The starting design is a nanobody that, as modelled, lies across the strands of UPF0235 protein D6731_14065 from a Planctomycetota bacterium, using all three CDR loops and part of its framework.

Target sequence: MSGRLELVPSDSGVLVRVAARPGAARSAIQGVLGGALKVAVAAPPEKGKANKELTRFLARRLGVRRAQVSLVSGEASRSKTIRIDGLCEAEVRARLADPG

Starting nanobody: QVQLVESGGGLVQAGDSLRLSCAASGRPVRIYFIGWFRQAPGKERERVASITSDKPGPDYADSVKGRFTISRDNAKRTLYLQMNTLKPEDTAVYYCAAITMSSRLYWGQGTQVTVSS

A model of the two together, with the target as the first chain:
């Protein structure tokens, strides 16, 4: 699935795999690679700090509360799975894959 | 590296039952999400039933509640889907998928279920 964000619906939300790039000057979506969302993260590579900034950034981008965005796997990895509660797959895709 | 292989699909009549299996092989890994999906021709893939490690029980799509049951046998590393009271609209390729605690996503190759009226 080249170029398309691969979303996995679950019982109360949508699972999104994220390839995190810590140490950036600004947090930003950089595209899709291998079905995962590439995200530059404006936080040090220390994983606790980058994980907090990643979830904060995604919550703001999605227009949801911080509590609706959870890191559910990959805590010690650059490859992470994020659960987004309260949006359907189409809404998540539109808000994350929109170039603007 | 993990491999998922589905089996148990086939051609059946409406009202029949089938049991699908999804066997995992390769390195043992901790699983966050494991579930069954299906895709009918011309339709998008949809979740049928799933289990996550952070919830106490399985969850089902509304279209299959009361008819399908997901279960696991951890000793056999196998996920099951018991499908009762099958309907023609259940016709699809059924896939299992897993997301590990290290955020690796694995899909099986799929098994065809065809329900004739």
């Amino acid at each position: 699935m080249s170029g398309r964000l691969e979303l996995v619906p679950s019982d109360s939300g949508v699972l999104v795999r994220v390839a995190a790039r810590p140490g950036a000057a600004r947090s930003a979506i950089q595209g899709v690679l291998g079905g995962a969302l590439k995200v530059a993260v404006a936080a040090p590579p220390e994983k606790g700090k980058a994980n907090k900034e990643l979830t904060r950034f995604l919550a703001r981008r999605l227009g949801v509360r911080r509590a609706q965005v959870s890191l559910v796997s990959g805590e010690a990895s650059r490859s992470k799975t994020i659960r987004i509660d309260g949006l359907c797959e189409a809404e998540v895709r539109a808000r994350l894959a929109d170039p603007g | 590296q993990v491999q998922l292989v589905e089996s148990g699909g086939g051609l059946v009549q409406a009202g029949d039952s089938l049991r699908l299996s999804c066997a995992a092989s390769g390195r043992p890994v901790r699983i966050y999400f494991i579930g069954w999906f299906r895709q009918a021709p011309g339709k998008e893939r949809e979740r049928v039933a799933s289990i996550t490690s952070d919830k106490p029980g399985p969850d089902y799509a509304d279209s299959v509640k009361g008819r399908f049951t997901i279960s696991r046998d951890n000793a056999k590393r196998t996920l099951y889907l018991q499908m009762n009271t099958l309907k023609p609209e259940d016709t699809a390729v059924y896939y299992c998928a897993a997301i590990t605690m290290s955020s690796r996503l694995y899909w099986g190759q799929g098994t065809q279920v065809t329900v004739s009226s």

Numbering runs sequentially along each chain, without an antibody scheme. Every structure and binding outcome here is a computed prediction, untested by experiment.

The nanobody's Tyr32 and Phe33 in CDR1, Phe37 in the framework, and Ile99 and Leu105 in CDR3 cover a greasy patch formed by the target's Val8, Pro9, Leu15 and Val72. In CDR2, Asp54 and Lys55 pair with the target's Arg83 and Asp11, respectively, while CDR3 runs beside target residues Ser73, Gly74 and Ser79 to Thr81. Each step mutates the parent sequence, meaning the best nanobody so far.

What happens if we change aspartate 54 to asparagine and serine 103 to alanine?

Prediction: Affinity falls sharply, and the model finds no reliable pose. Asparagine lacks the charge that pairs Asp54 with the target's Arg83, and alanine lacks the hydroxyl with which Ser103 hydrogen-bonds to the target's Lys80 and Thr81. Either loss could be responsible.

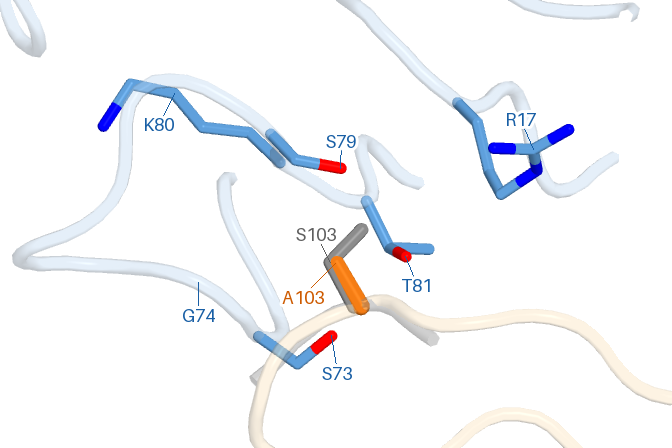
Serine 103 to alanine near target Ser79, Lys80 and Thr81, with the old side chain gray, the new one orange and target residues blue. Only one of the repeated predictions is pictured each time, with dashes for its possible hydrogen bonds; some don't hold up in repeat predictions, and the text doesn't count them.

How about aspartate 54 to methionine, serine 102 to glutamine and serine 103 to histidine?

Prediction: This is a far poorer predicted binder, with no dependable placement. Methionine cannot form the salt bridge to the target's Arg83, and histidine may crowd the strand beside Ser103. Ser102 only grazes the target's Ser79, so it has little contact to lose.

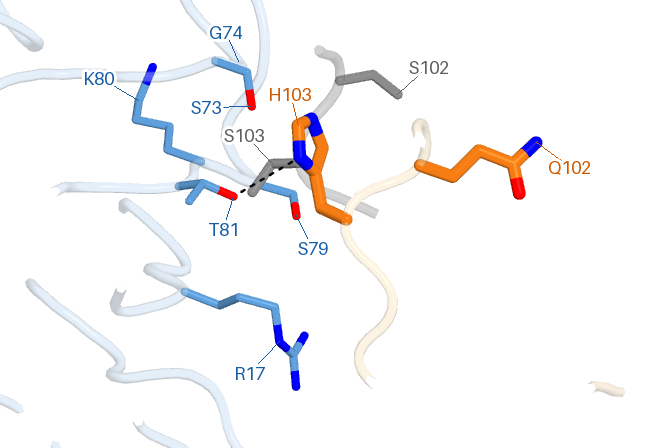
Serine 103 to histidine and serine 102 to glutamine, with target Ser79, Lys80 and Thr81.

Suppose we take phenylalanine 33 to tryptophan, aspartate 54 to histidine and threonine 100 to aspartate?

Prediction: The effect is strongly negative, leaving the pose uncertain. Phe33 rests on the target's Val8 and Leu15, where a larger ring may not fit, and position 54 again loses its negative charge. Thr100 bonds to the target's Ser73 through its backbone, which aspartate could also do.

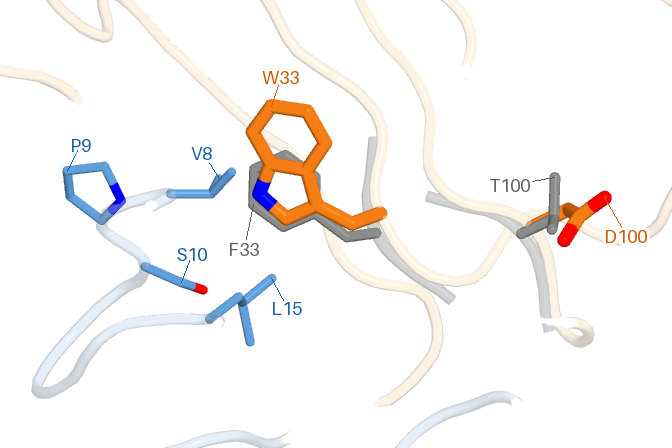
Phenylalanine 33 to tryptophan and threonine 100 to aspartate, with target Val8, Ser10 and Leu15.

What do isoleucine 99 to valine and serine 103 to threonine do?

Prediction: They greatly diminish binding, and no convincing complex emerges. Valine offers one carbon fewer to the target's Val8, Leu15 and Thr81. Threonine keeps the hydroxyl of Ser103 but adds a methyl group, so one possibility is that space there is tight.

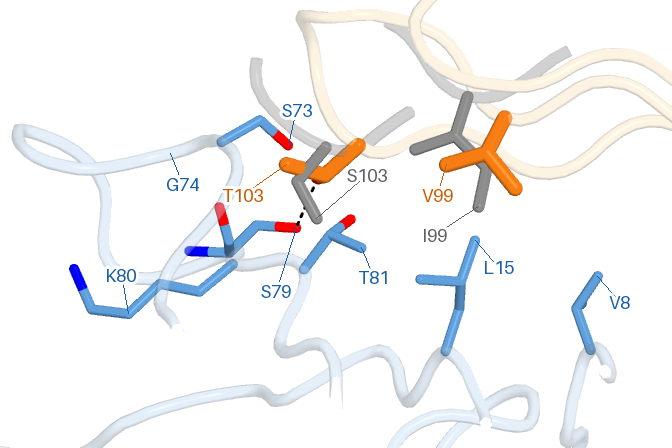
Serine 103 to threonine and isoleucine 99 to valine, with target Val8, Leu15 and Thr81.

And lysine 55 to aspartate with serine 103 to valine?

Prediction: The pair is very harmful, and the nanobody cannot be placed reliably. Lys55 forms a salt bridge with the target's Asp11, which an aspartate would repel. Valine also brings a branched side chain up against the target's Lys80 and Thr81.

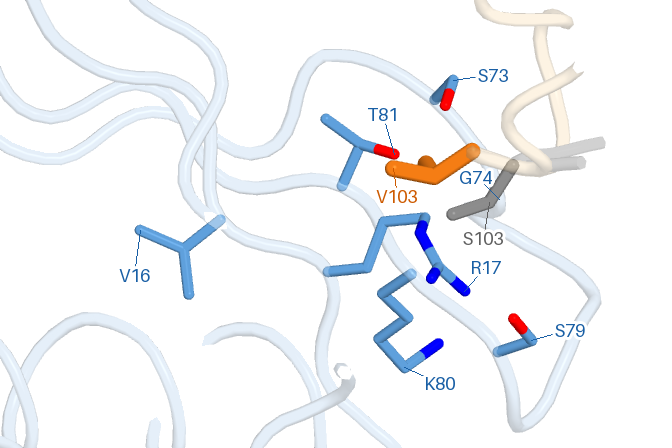
Serine 103 to valine, overlaid on the parent's pose, near target Lys80 and Thr81.

Where do aspartate 54 to tyrosine, aspartate 59 to arginine and serine 103 to tyrosine take us?

Prediction: Affinity drops steeply, with no trustworthy pose. Asp59 sits near the target's like-charged Asp11, so arginine might relieve a repulsion. Any such benefit is hidden, perhaps by the missing salt bridge at 54 or the large ring at 103.

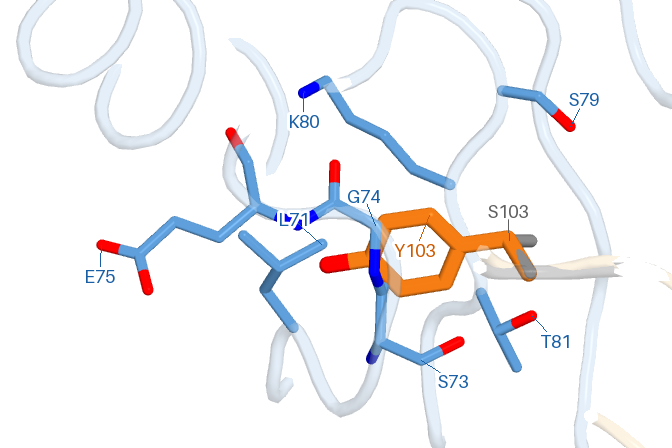
Serine 103 to tyrosine, overlaid on the parent's pose, among target Ser73, Gly74 and Lys80.

What would you expect from tyrosine 32 to phenylalanine, phenylalanine 33 to leucine and serine 103 to arginine?

Prediction: Binding is much diminished and the placement unresolved. Phenylalanine cannot make Tyr32's hydrogen bond to the target's Arg83, and leucine offers less surface to the target's Val8 and Leu15. Arginine puts a long, positive side chain near the target's Lys80. The shares of blame cannot be separated.

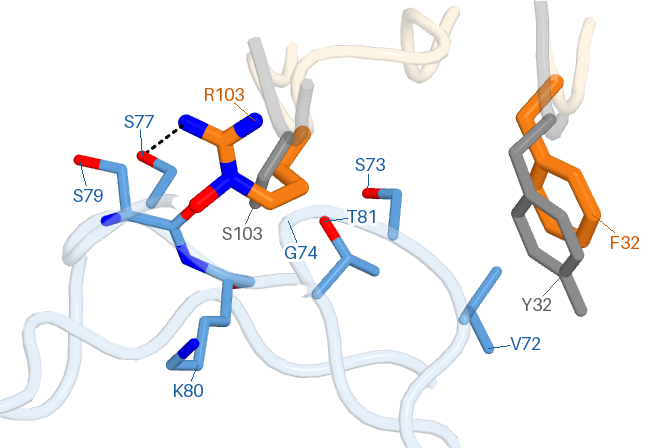
Serine 103 to arginine and tyrosine 32 to phenylalanine, with target Val72, Ser73 and Lys80.

How does the nanobody respond to aspartate 59 to valine, isoleucine 99 to leucine and serine 103 to phenylalanine?

Prediction: It becomes a much poorer predicted binder, without a settled pose. Valine removes the like charge beside the target's Asp11, and leucine reshapes the contact with the target's Val8 and Leu15. The ring at 103 is the largest size change and a plausible culprit.

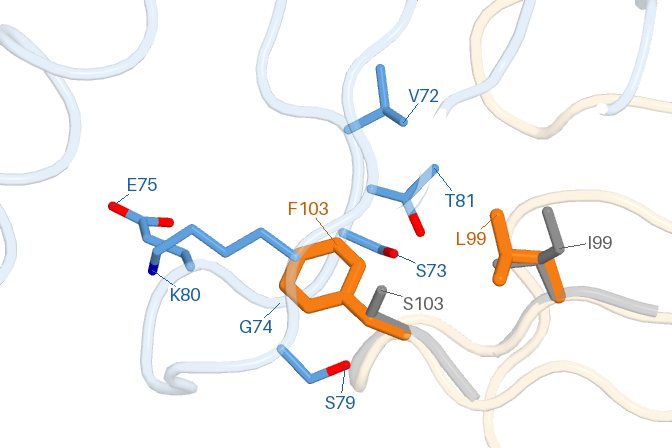
Serine 103 to phenylalanine and isoleucine 99 to leucine, overlaid on the parent's pose, with target Ser73, Lys80 and Thr81.

What if serine 103 to phenylalanine comes with methionine 101 to leucine instead?

Prediction: The effect is again strongly negative, with no credible pose. Met101 meets the target's Gly74 backbone to backbone, a bond leucine could keep. That casts more suspicion on bulk at 103, without isolating it.

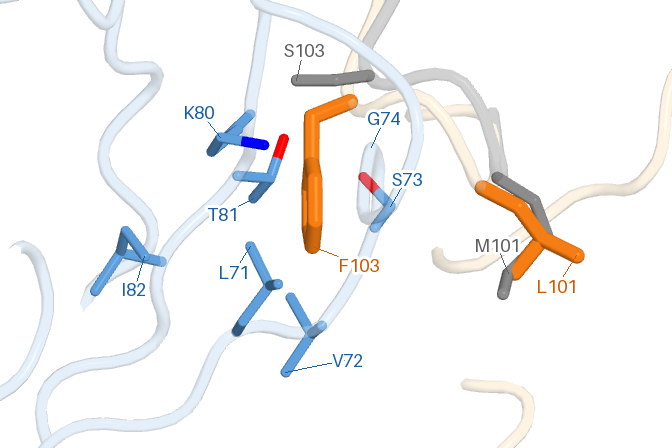
Serine 103 to phenylalanine and methionine 101 to leucine, overlaid on the parent's pose, with target Gly74, Lys80 and Thr81.

What follows from tyrosine 32 to phenylalanine, serine 102 to leucine and leucine 105 to isoleucine?

Prediction: Affinity falls a long way, and the pose is indeterminate. Besides the lost hydroxyl at 32, a greasy side chain appears at the interface's edge. Isoleucine also branches earlier than Leu105, which may spoil the fit against the target's Glu6, Val8 and Arg17.

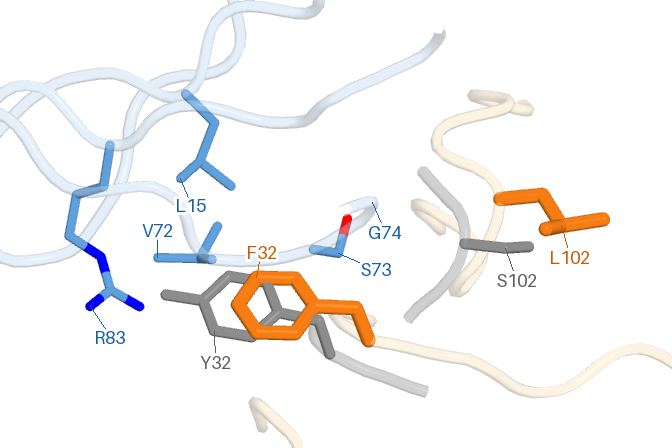
Tyrosine 32 to phenylalanine and serine 102 to leucine, with target Leu15, Val72 and Arg83.

Now consider lysine 55 to arginine and leucine 105 to glutamine: which way does binding move?

Prediction: It diminishes greatly. Arg55 keeps the salt bridge to the target's Asp11. Gln105 gains a hydrogen bond to the target's Arg17 but gives up packing on Glu6 and Val8. The nanobody's Ile99, Phe37 and Arg47 also lose contact with the target's Val8, Pro9 and Ser10, respectively. New polar bonds seem a poor trade for this packing.

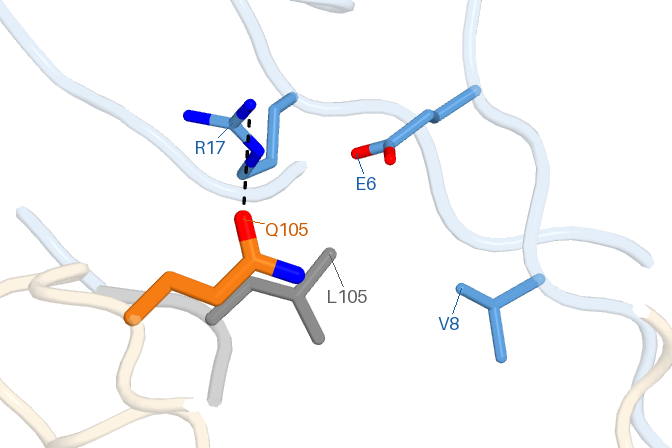
Leucine 105 to glutamine beside target Glu6, Val8 and Arg17.

What about aspartate 54 to tyrosine, threonine 100 to histidine and serine 102 to glycine?

Prediction: These are highly harmful, yielding no reliable complex. The charge facing the target's Arg83 disappears once more. Histidine adds bulk near the target's Ser73, and glycine may loosen CDR3.

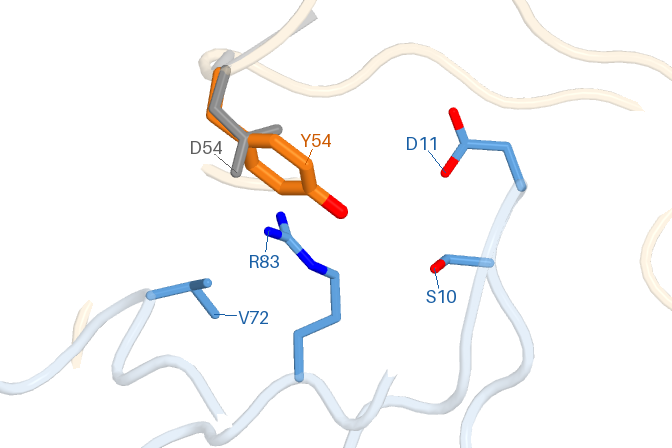
Aspartate 54 to tyrosine, overlaid on the parent's pose, near target Val72 and Arg83.

How do aspartate 54 to glutamate, aspartate 59 to glutamate and threonine 100 to aspartate fare?

Prediction: The effect is plainly negative, though less severe. Glu54 keeps the salt bridge to the target's Arg83 and reaches Val72. Glu59 bonds to the backbone of the target's Asp11, still near its charge, and Asp100 retains the backbone bond to the target's Ser73. Despite other new contacts, the nanobody's Tyr32 loses its hydrogen bond, and Phe37 and Arg47 lose some packing. The longer acids may shift how it sits.

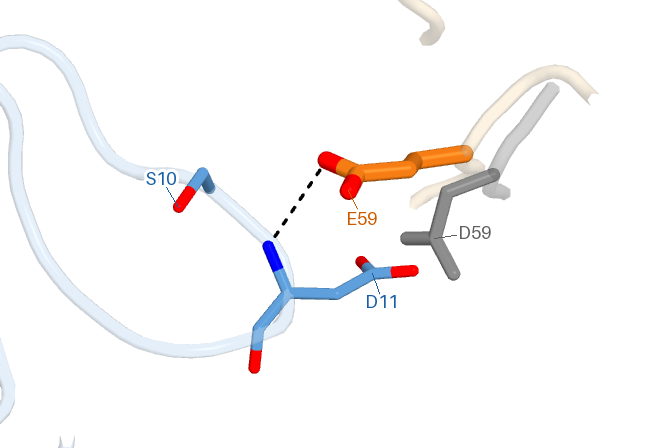
Aspartate 59 to glutamate beside target Ser10 and Asp11.

Suppose we combine tyrosine 32 to phenylalanine, serine 102 to lysine and serine 103 to glycine?

Prediction: Affinity plunges, and no pose is dependable. Glycine removes the side chain lying against the target's Ser79 and Lys80 and adds flexibility. Lysine brings positive charge toward a face already carrying the target's Arg17 and Lys80. Either could matter, as could the change at 32.

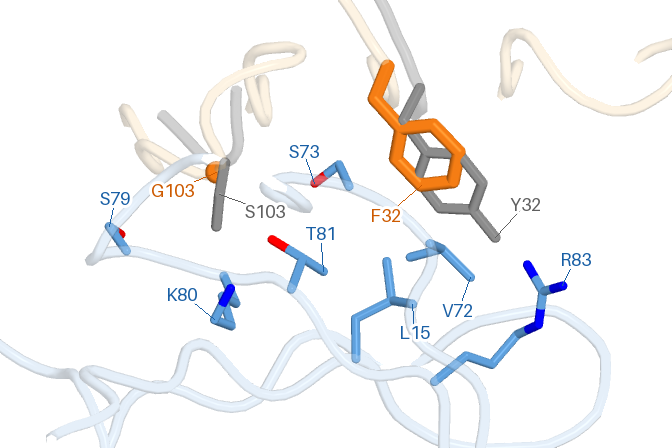
Serine 103 to glycine and tyrosine 32 to phenylalanine, with target Val72, Lys80 and Thr81.

What comes of threonine 52 to serine and serine 102 to aspartate?

Prediction: The pair boosts binding and becomes the parent sequence. The contacts do not explain why. Position 52 has no steady target contact before or after, and Asp102 only brushes the target's Ser77 and Ser79. The nanobody even loses Tyr32's bond to the target's Arg83 and Lys55's salt bridge to Asp11. Added negative charge may suit this face, or the loops may settle differently.

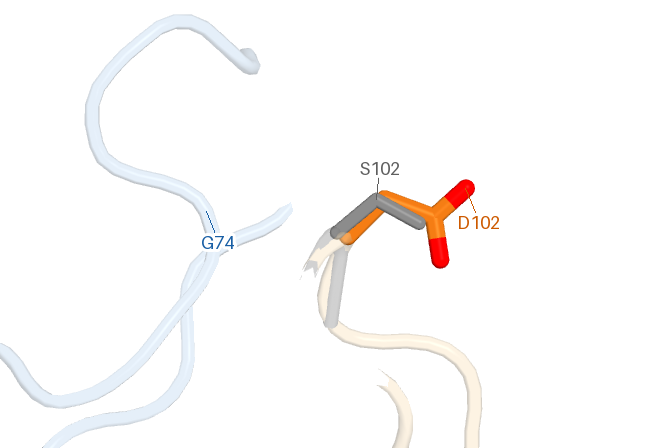
Serine 102 to aspartate near target Gly74.

On this parent, what do aspartate 59 to glutamine, serine 103 to leucine and leucine 105 to valine do?

Prediction: They are very harmful, and the placement becomes uncertain. Glutamine removes the like charge near the target's Asp11. However, leucine may be too large beside the target's Ser79 to Thr81, and valine too short to cover the target's Val8 and Arg17.

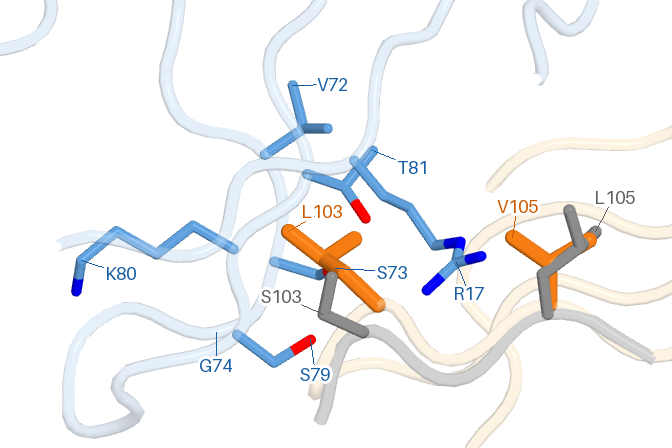
Serine 103 to leucine and leucine 105 to valine, overlaid on the parent's pose, with target Arg17, Lys80 and Thr81.

And if we change tyrosine 32 to phenylalanine, methionine 101 to glutamate and serine 103 to alanine?

Prediction: Affinity rises, and all three mutations enter the parent sequence. Phe32 keeps the packing on the target's Leu15, Val72 and Ser73, and the tyrosine it replaces had already lost its hydrogen bond. Glu101 gives up the backbone bond to the target's Gly74 and makes only faint contact. Ala103 loses serine's hydrogen bonds but still packs on the target's Ser79 and Lys80, and its backbone now bonds to Arg17. The nanobody's Ser52 gains a hydrogen bond to the target's Arg83.

No single mutation can claim the gain. Phe32 and Ala103 both appeared in earlier losing steps, so their effects probably depend on what accompanies them. At 103, small size seems to matter more than a hydroxyl.

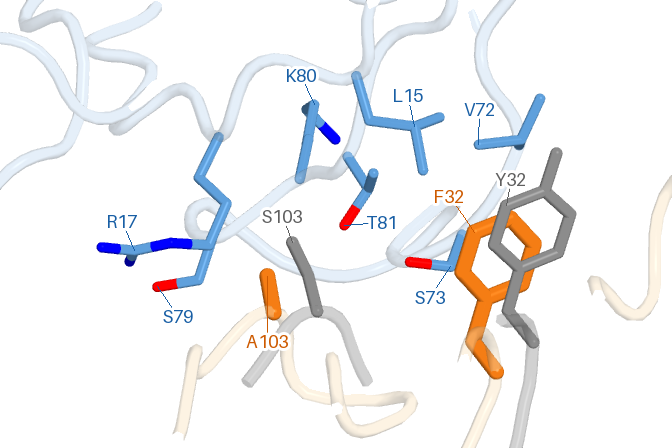
Serine 103 to alanine and tyrosine 32 to phenylalanine, with target Leu15, Arg17, Val72 and Lys80.

What do you make of aspartate 59 to asparagine, aspartate 102 to glutamine and leucine 105 to serine?

Prediction: The result is a far poorer predicted binder with no reliable pose. Two negative charges go, one beside the target's Asp11 and one near its Ser79. Serine is also too small and polar to reproduce Leu105's packing on the target's Glu6, Val8 and Arg17, a likely contributor.

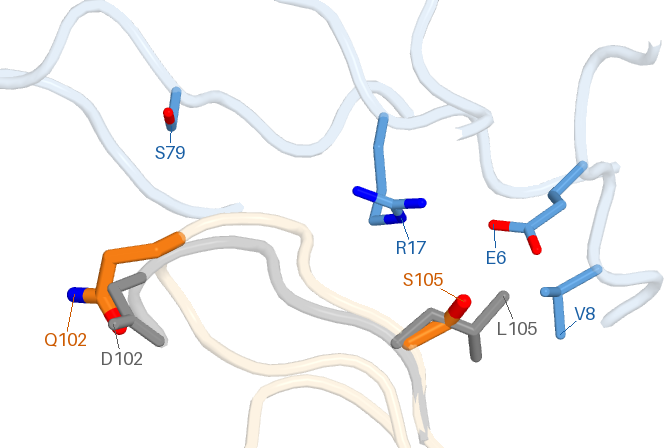
Leucine 105 to serine and aspartate 102 to glutamine, overlaid on the parent's pose, with target Val8, Arg17 and Ser79.

What happens with phenylalanine 32 to tyrosine, serine 52 to alanine and aspartate 54 to lysine?

Prediction: The effect is strongly negative, and the pose is lost. Tyrosine restores a hydroxyl near the target's Val72. Alanine removes Ser52's hydrogen bond to the target's Arg83, and lysine replaces the salt bridge to that same arginine with a like charge, probably the larger problem.

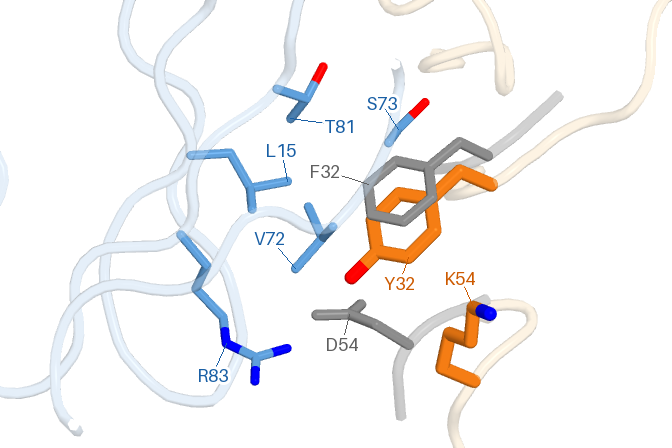
Phenylalanine 32 to tyrosine and aspartate 54 to lysine, with target Leu15, Val72 and Arg83.

The best design overall carries tyrosine 32 to phenylalanine, threonine 52 to serine, methionine 101 to glutamate, serine 102 to aspartate and serine 103 to alanine. It is a far better predicted binder than the starting design, and its interface is modelled with confidence.

Final nanobody: QVQLVESGGGLVQAGDSLRLSCAASGRPVRIFFIGWFRQAPGKERERVASISSDKPGPDYADSVKGRFTISRDNAKRTLYLQMNTLKPEDTAVYYCAAITEDARLYWGQGTQVTVSS

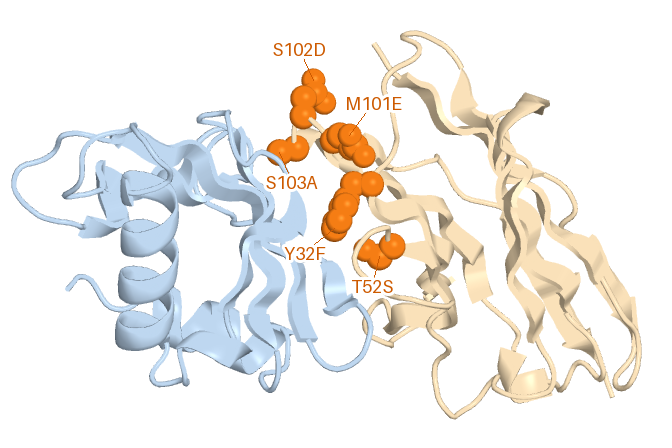
The final complex, with the target pale blue, the nanobody pale orange and side chains differing from the start as orange spheres.

What, then, does this target want from a binder? The predictions favor hydrophobic cover for its Val8, Pro9, Leu15 and Val72, supplied by the nanobody's Phe32, Phe33, Phe37, Ile99 and Leu105. They favor aspartate at binder position 54, supported by Ser52, to meet the target's Arg83. They also favor a small side chain at 103, alanine or serine, against the target's Ser79 and Lys80. Acids at 101 and 102 accompany the gains while making little direct contact.

Every step that removes the acid at 54, enlarges or deletes the side chain at 103, or replaces Leu105 is predicted to be very harmful. Replacing Asp59 never comes with a gain either, despite its like-charged target neighbor Asp11. Because mutations always arrive in groups, these are inferred patterns, but the predictions favor keeping the greasy contacts intact and avoiding both bulk at 103 and the loss of negative charge at 54.